# Reading a nanobody interface on a Dyadobacter monooxygenase

Our starting design is a nanobody with no reliably predicted resting place on its target, an antibiotic biosynthesis monooxygenase from Dyadobacter. The structures here are computed, and every effect on binding is a prediction rather than a measurement.

Target sequence: MEPQPDNQIAFISKYLIPAASKAPFLERQQIAAAFIRKLDGLISSHAYERVTETGDTEYITIATWVSEESVGNAREAVNAENQRTGFNRAEMLQKLNIKMEPGLFREDRG

Starting binder: QVQLVESGGGLVQAGGSLRLSCAASGFDFEDNLMGWYRQAPGKQRELVAAILRSGKPYYADFVKGRFTISRGNAKNTVYLQMNSLSVEDTAVYYCATNVFPPGSIDARLYWGQGTQVTVSS

The predicted pose of the binder on its target:
């Protein structure tokens, strides 16, 4: 079956991280990054941060995928790995008081 | 040090064909996505095709069956067969790969020097 034509998809997540939560958050992000690098379809991945006047960290991840299908497969793989290891991302975010805003974006080619 | 060397570009009439090659070194070729991007004058670099570690190809919408990406793992080479070329395909074509530096959470694209494809009407 021929693959459907696709555009690149960026999965962008913004986190607002209290200062006390930054170390455990970053430790978890290293684990997540190591896992997603194994997945088919990832083109590139970058993380950016700044510290706000209150000492919170705004942290942005941008992962670019070849297709919407590859994002879907990655989401399923991450969910399965989290289930296998007993990791609950929503619980961690709640416990650490971290706000997260995820989104899927297409490149604006003009 | 990642090295990507493209070849096979040139001048071709509309409706014609070209085959691009990219010799890769400095990383584990089989473990990485390989891709072709292009940049026309005044435009941003855009994805043309990618071939995954699994060998599954992906193509930008504008390709629509005209191009075929493939990889020869034994030769550390990725190919782009381009058929039914039109003037809109005129661009510099770049070979690309993603590599994760040790100890980094970033994955970034590395690029070759590019090879010019010019389609005349």
């Amino acid at each position: 079956m021929e693959p459907q034509p696709d555009n690149q998809i960026a999965f962008i997540s913004k986190y607002l991280i209290p200062a006390a939560s930054k170390a455990p958050f970053l430790e978890r992000q290293q684990i997540a990054a190591a896992f997603i690098r194994k997945l088919d379809g990832l083109i590139s991945s970058h993380a950016y941060e700044r510290v706000t006047e209150t000492g919170d960290t705004e942290y942005i991840t941008i992962a670019t995928w070849v297709s919407e299908e590859s994002v879907g497969n990655a989401r399923e793989a991450v969910n399965a790995e989290n289930q296998r290891t007993g990791f609950n991302r929503a619980e961690m975010l709640q416990k650490l008081n971290i706000k997260m805003e995820p989104g899927l974006f297409r490149e604006d080619r003009g | 040090q990642v090295q990507l060397v493209e070849s096979g570009g040139g001048l071709v009439q509309a409706g014609g064909s070209l085959r691009l090659s990219c010799a890769a070194s400095g990383f584990d070729f089989e473990d990485n996505l390989m891709g072709w991007y292009r940049q026309a004058p005044g435009k941003q670099r855009e994805l043309v095709a990618a071939i995954l570690r699994s060998g599954k190809p992906y193509y930008a919408d504008f390709v629509k069956g005209r191009f075929t990406i493939s990889r020869g793992n034994a030769k550390n080479t990725v190919y782009l067969q381009m058929n039914s070329l039109s003037v809109e395909d005129t661009a510099v074509y770049y070979c690309a790969t993603n590599v994760f530096p040790p100890g980094s959470i970033d994955a970034r694209l590395y690029w070759g020097q590019g090879t010019q494809v010019t389609v005349s009407s």

Residues are numbered sequentially along each chain, without an antibody numbering scheme.

## 1. Y58R

Y58, in the binder's CDR2, has no contacts we can trust. Hypothetically, would Y58R loosen or tighten the binder's hold on the target?

Neither, by prediction. The arginine variant also lacks a settled pose, so we keep the starting design.

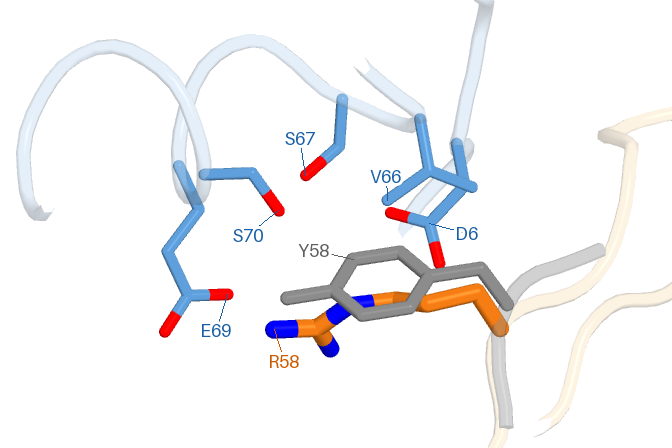
Y58R near target V66, S67 and E69, with the old side chain gray, the new one orange and target residues blue. Dashes in these pictures mark polar contacts in a single prediction; the text counts only contacts that most of the models share.

## 2. L52S and F100Y

Should we prioritize L52S in CDR2 with F100Y in CDR3, where neither original residue has dependable contacts?

No, predicted binding falls. Both substitutions add a hydroxyl, but the pose stays uncertain and we cannot blame either alone.

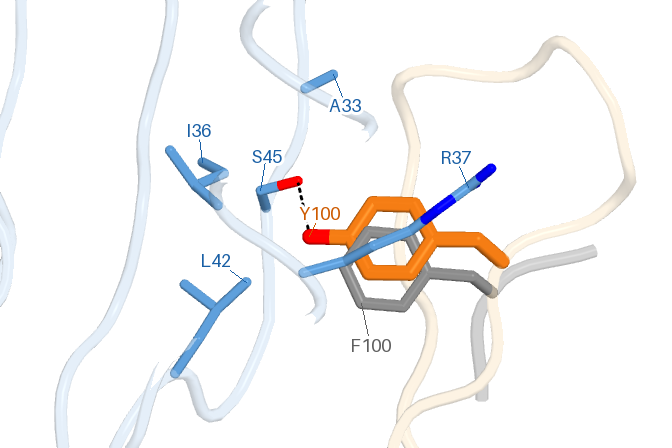
F100Y near target A33, R37 and L42.

## 3. L33V

Is L33V, which shortens a CDR1 leucine with no established partner, a help, a hindrance or neither?

A hindrance to modelled binding. There are still no reliable contacts to explain why.

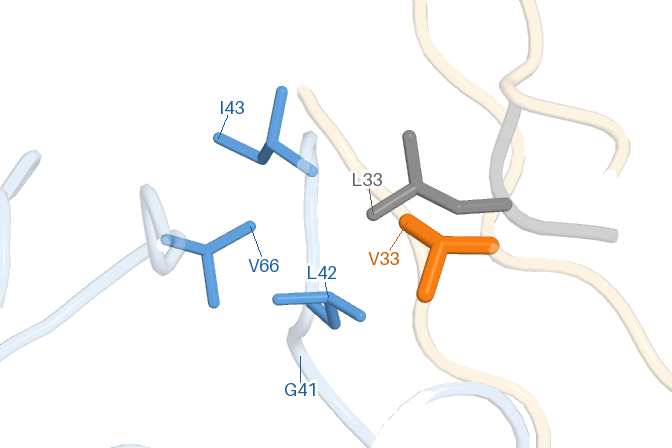
L33V near target G41, L42, I43 and V66.

## 4. N98R and A107L

Do N98R and A107L, enlarging CDR3 residues whose partners are unclear, leave affinity intact?

No, predicted affinity drops. Added bulk or charge could be responsible, but this variant offers no trustworthy pose to inspect.

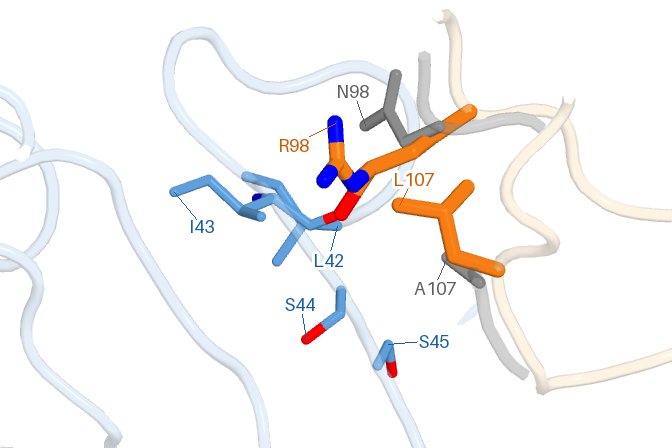
N98R and A107L near target L42, I43, S44 and S45.

## 5. N98L

Should we worry about N98L, which trades that same asparagine for a hydrophobic residue of similar size?

Yes, binding is predicted to worsen. The pose remains unresolved, though the result hints that the polar amide matters.

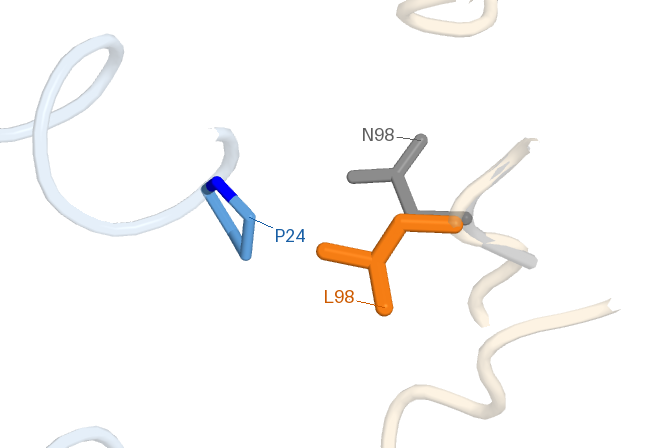
N98L near target P24, with the old binder laid onto the new pose.

## 6. D106Y

Suppose we make D106Y, replacing a CDR3 aspartate that has no assignable contacts. Would the nanobody be worse at binding the target, or better?

Far better, by prediction, and this becomes the best design so far. The binder now settles, with its Y106 lying against target strand residues S45, H46 and A47 and hydrogen bonding to target Y59. The ring probably supplies an anchoring surface that a short, charged aspartate cannot.

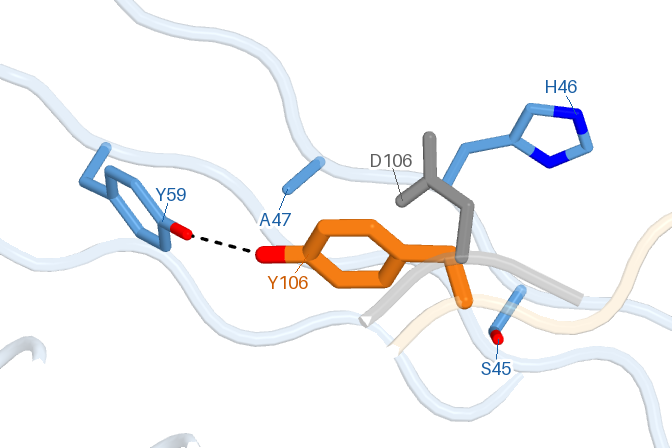
D106Y near target S45, H46, A47 and Y59.

## 7. Y58G and S104T

Binder Y58 now rests against target V66 and S67 and hydrogen bonds to S67 and E69, while binder S104 grazes target R37. Does Y58G with S104T deserve priority?

No, computed binding weakens. G58 only brushes target P3, and T104 still grazes R37. Losing the ring is the likelier cost, even though binder L33 gains packing against target V66, but the trial does not separate the substitutions.

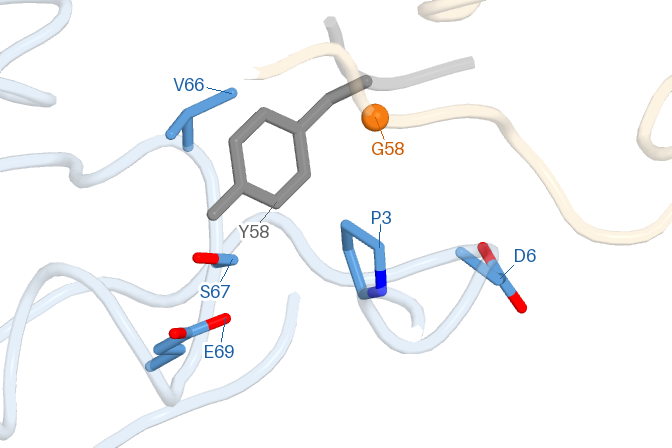
Y58G near target P3, V66, S67 and E69.

## 8. R53G

In CDR2, R53 hydrogen bonds to the backbone of target K38, leans on target D40 and bonds to it through its own backbone. What is your verdict on R53G?

It hinders predicted binding. Glycine hardly reaches D40, and hydrogen bonds vanish from the binder's S54 backbone to D40 and from its Y58 to target S67. Arginine may steady the whole loop.

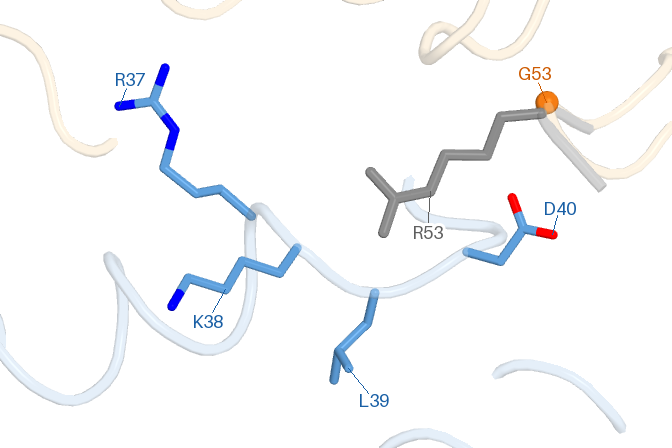
R53G near target K38 and D40.

## 9. F100L and L109Y

In CDR3, F100 sits against target R37, and L109 against target I43. Does affinity survive F100L with L109Y?

No, predicted affinity drops sharply, and the binder loses its settled pose. Disrupted packing is plausible, but we have no contacts to show which substitution is responsible.

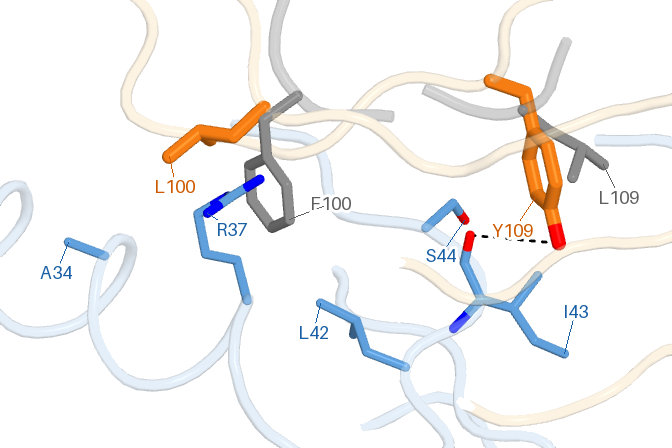
L109Y and F100L near target R37, L42 and I43.

## 10. Y59F

The binder's own Y59, in CDR2, just skims target D6. Might Y59F wreck binding?

No, it seems to leave predicted binding alone. F59 skims target N7, suggesting that the hydroxyl contributes little at this edge. The best design so far still carries only D106Y.

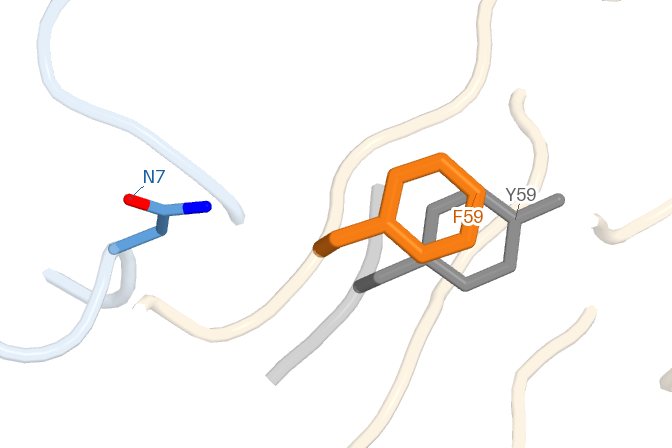
Binder substitution Y59F near target N7.

## 11. Y58H and I105V

Binder Y58 engages target V66, S67 and E69, while I105 in CDR3 meets target helix residues Q30 and A33. Would Y58H with I105V bind worse or better?

Better, in the prediction, and both carry forward. H58 keeps the packing against V66 and S67 and hydrogen bonds to the V66 backbone, while V105 meets target A33 and A34. Binder Y106 also reaches A33, and binder Y37 bonds to target Q8. Smaller side chains may allow a closer fit, though neither earns separate credit.

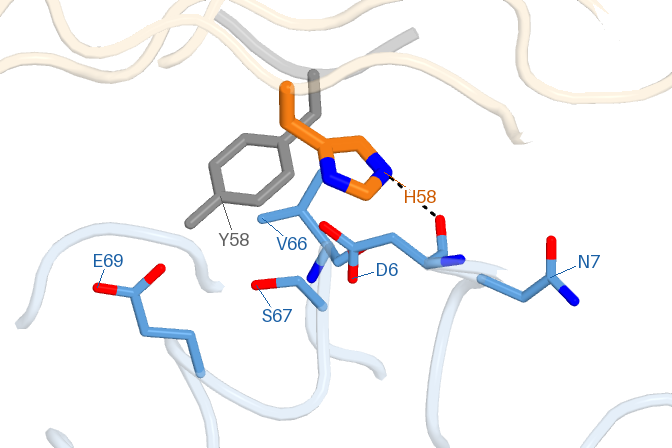
Y58H near target V66, S67 and E69.

## 12. F100A

Binder F100 now presses against target R37 and L42. Should F100A go high on our list?

Yes, predicted binding rises, giving a new best design so far. A100 still meets R37, and binder V105 gains target Q30. Other contacts lapse: binder L33, Y37 and H58 lose those with target G41, Q8 and S67, respectively. The contacts alone do not explain the gain, although less bulk may let CDR3 sit more comfortably by the helix.

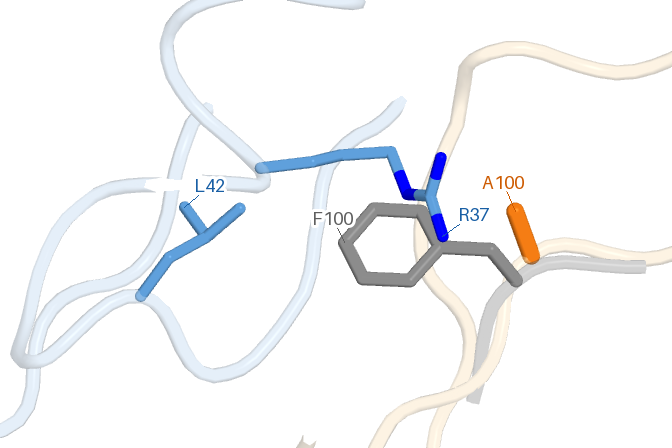
F100A near target R37 and L42.

## 13. L52Y and H58N

Binder L52 covers target D40, G41 and V66, and binder H58 touches V66 and bonds to its backbone. Do L52Y and H58N together help, hinder or neither?

They hinder modelled binding. Y52 keeps the same partners, but N58 touches V66 without the hydrogen bond. Binder R53 loses its bond to target K38, and binder S54 its backbone bond to D40. The larger tyrosine may displace CDR2, the shorter asparagine may fall short, or both.

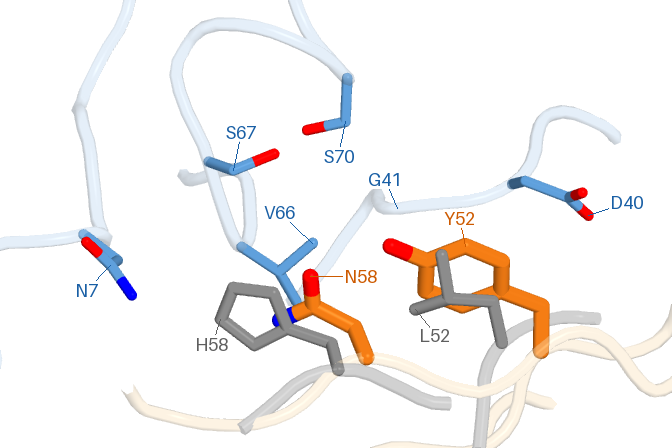
L52Y and H58N near target D40, G41 and V66.

## 14. Y106M

Binder Y106 now hydrogen bonds to target Q29 and Y59 and nestles against A33, S45, H46 and A47. Does Y106M preserve affinity?

No, predicted affinity falls steeply. Methionine retains A33, S45 and H46 but loses A47 and the hydrogen bonds, and a restored bond from binder Y37 to target Q8 does not compensate. This site appears to favor a flat ring with a polar tip over a flexible hydrophobic chain.

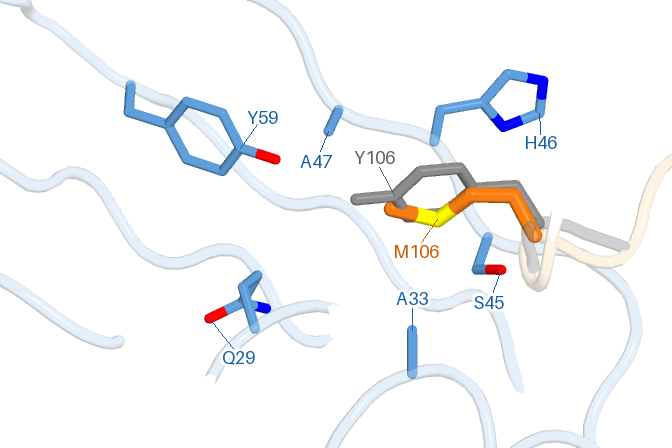
Y106M near target Q29, A33, S45, H46, A47 and Y59.

## 15. S54Y and A107S

Binder S54 hydrogen bonds to target D40 through side chain and backbone, while binder A107 pairs backbone to backbone with target S45. Should S54Y with A107S concern us?

Yes, binding is predicted to be far worse. S107 keeps the backbone bonds, but Y54 finds no stable contact. Binder E46 gains a salt bridge to target R109, yet losing serine's close fit to D40 probably outweighs it. We cannot rule out a cost from A107S.

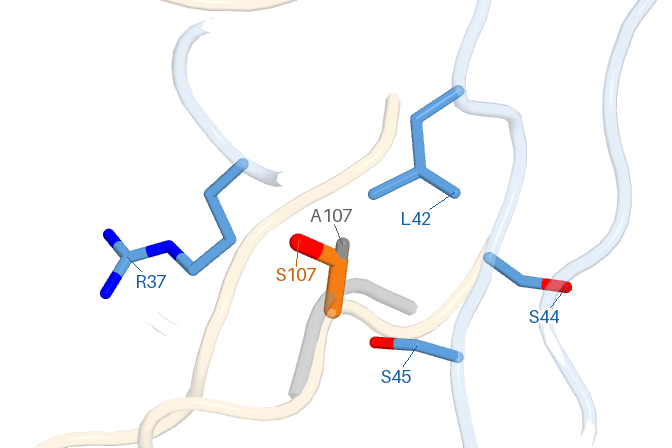
A107S near target R37, L42, S44 and S45.

## 16. N98M

Binder N98 hydrogen bonds to the backbone of target L42. Would N98M improve binding or weaken it?

It greatly weakens predicted binding. M98 lies against target I43 without that bond, while binder L33 and Y37 regain contacts with target G41 and Q8. Extra packing seems a poor replacement for the amide, consistent with the earlier leucine and arginine variants.

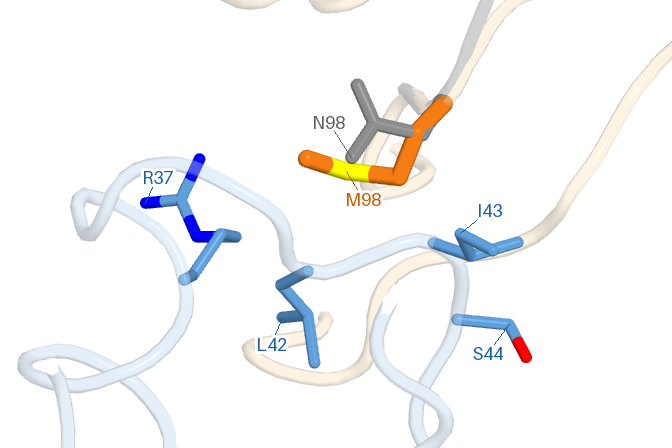
N98M near target L42 and I43.

## What this target wants from a binder

The best design overall comes from trial 12 and carries Y58H, F100A, I105V and D106Y. It has a confidently modelled interface and is predicted to bind far better than the start.

Final binder: QVQLVESGGGLVQAGGSLRLSCAASGFDFEDNLMGWYRQAPGKQRELVAAILRSGKPHYADFVKGRFTISRGNAKNTVYLQMNSLSVEDTAVYYCATNVAPPGSVYARLYWGQGTQVTVSS

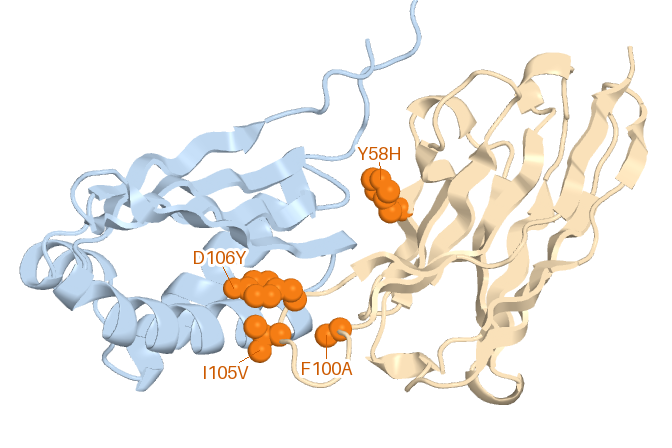
The final complex, with the target pale blue, the binder pale orange and side chains that differ from the start as orange spheres.

In CDR3, the predictions most clearly favor tyrosine at 106, combining ring packing with hydrogen bonds, and asparagine at 98, reaching the backbone of target L42. They prefer a small alanine at 100 beside target R37. Around these, binder V105 meets the helix, A107 pairs with the strand at target S45, and L109 covers target I43.

In CDR2, they favor L52, R53 and S54 gathered around target D40, and histidine at 58 against target V66, though its benefit is seen only together with V105. Framework Q44 adds packing and a hydrogen bond to the backbone of target R109.

The predictions argue against replacing the hydrogen-bonding side chains at binder positions 98 and 106 with purely hydrophobic ones, or stripping 53 to glycine. More tentatively, because those substitutions come in pairs, they disfavor glycine at 58 and bulky tyrosines at 52, 54 and 109.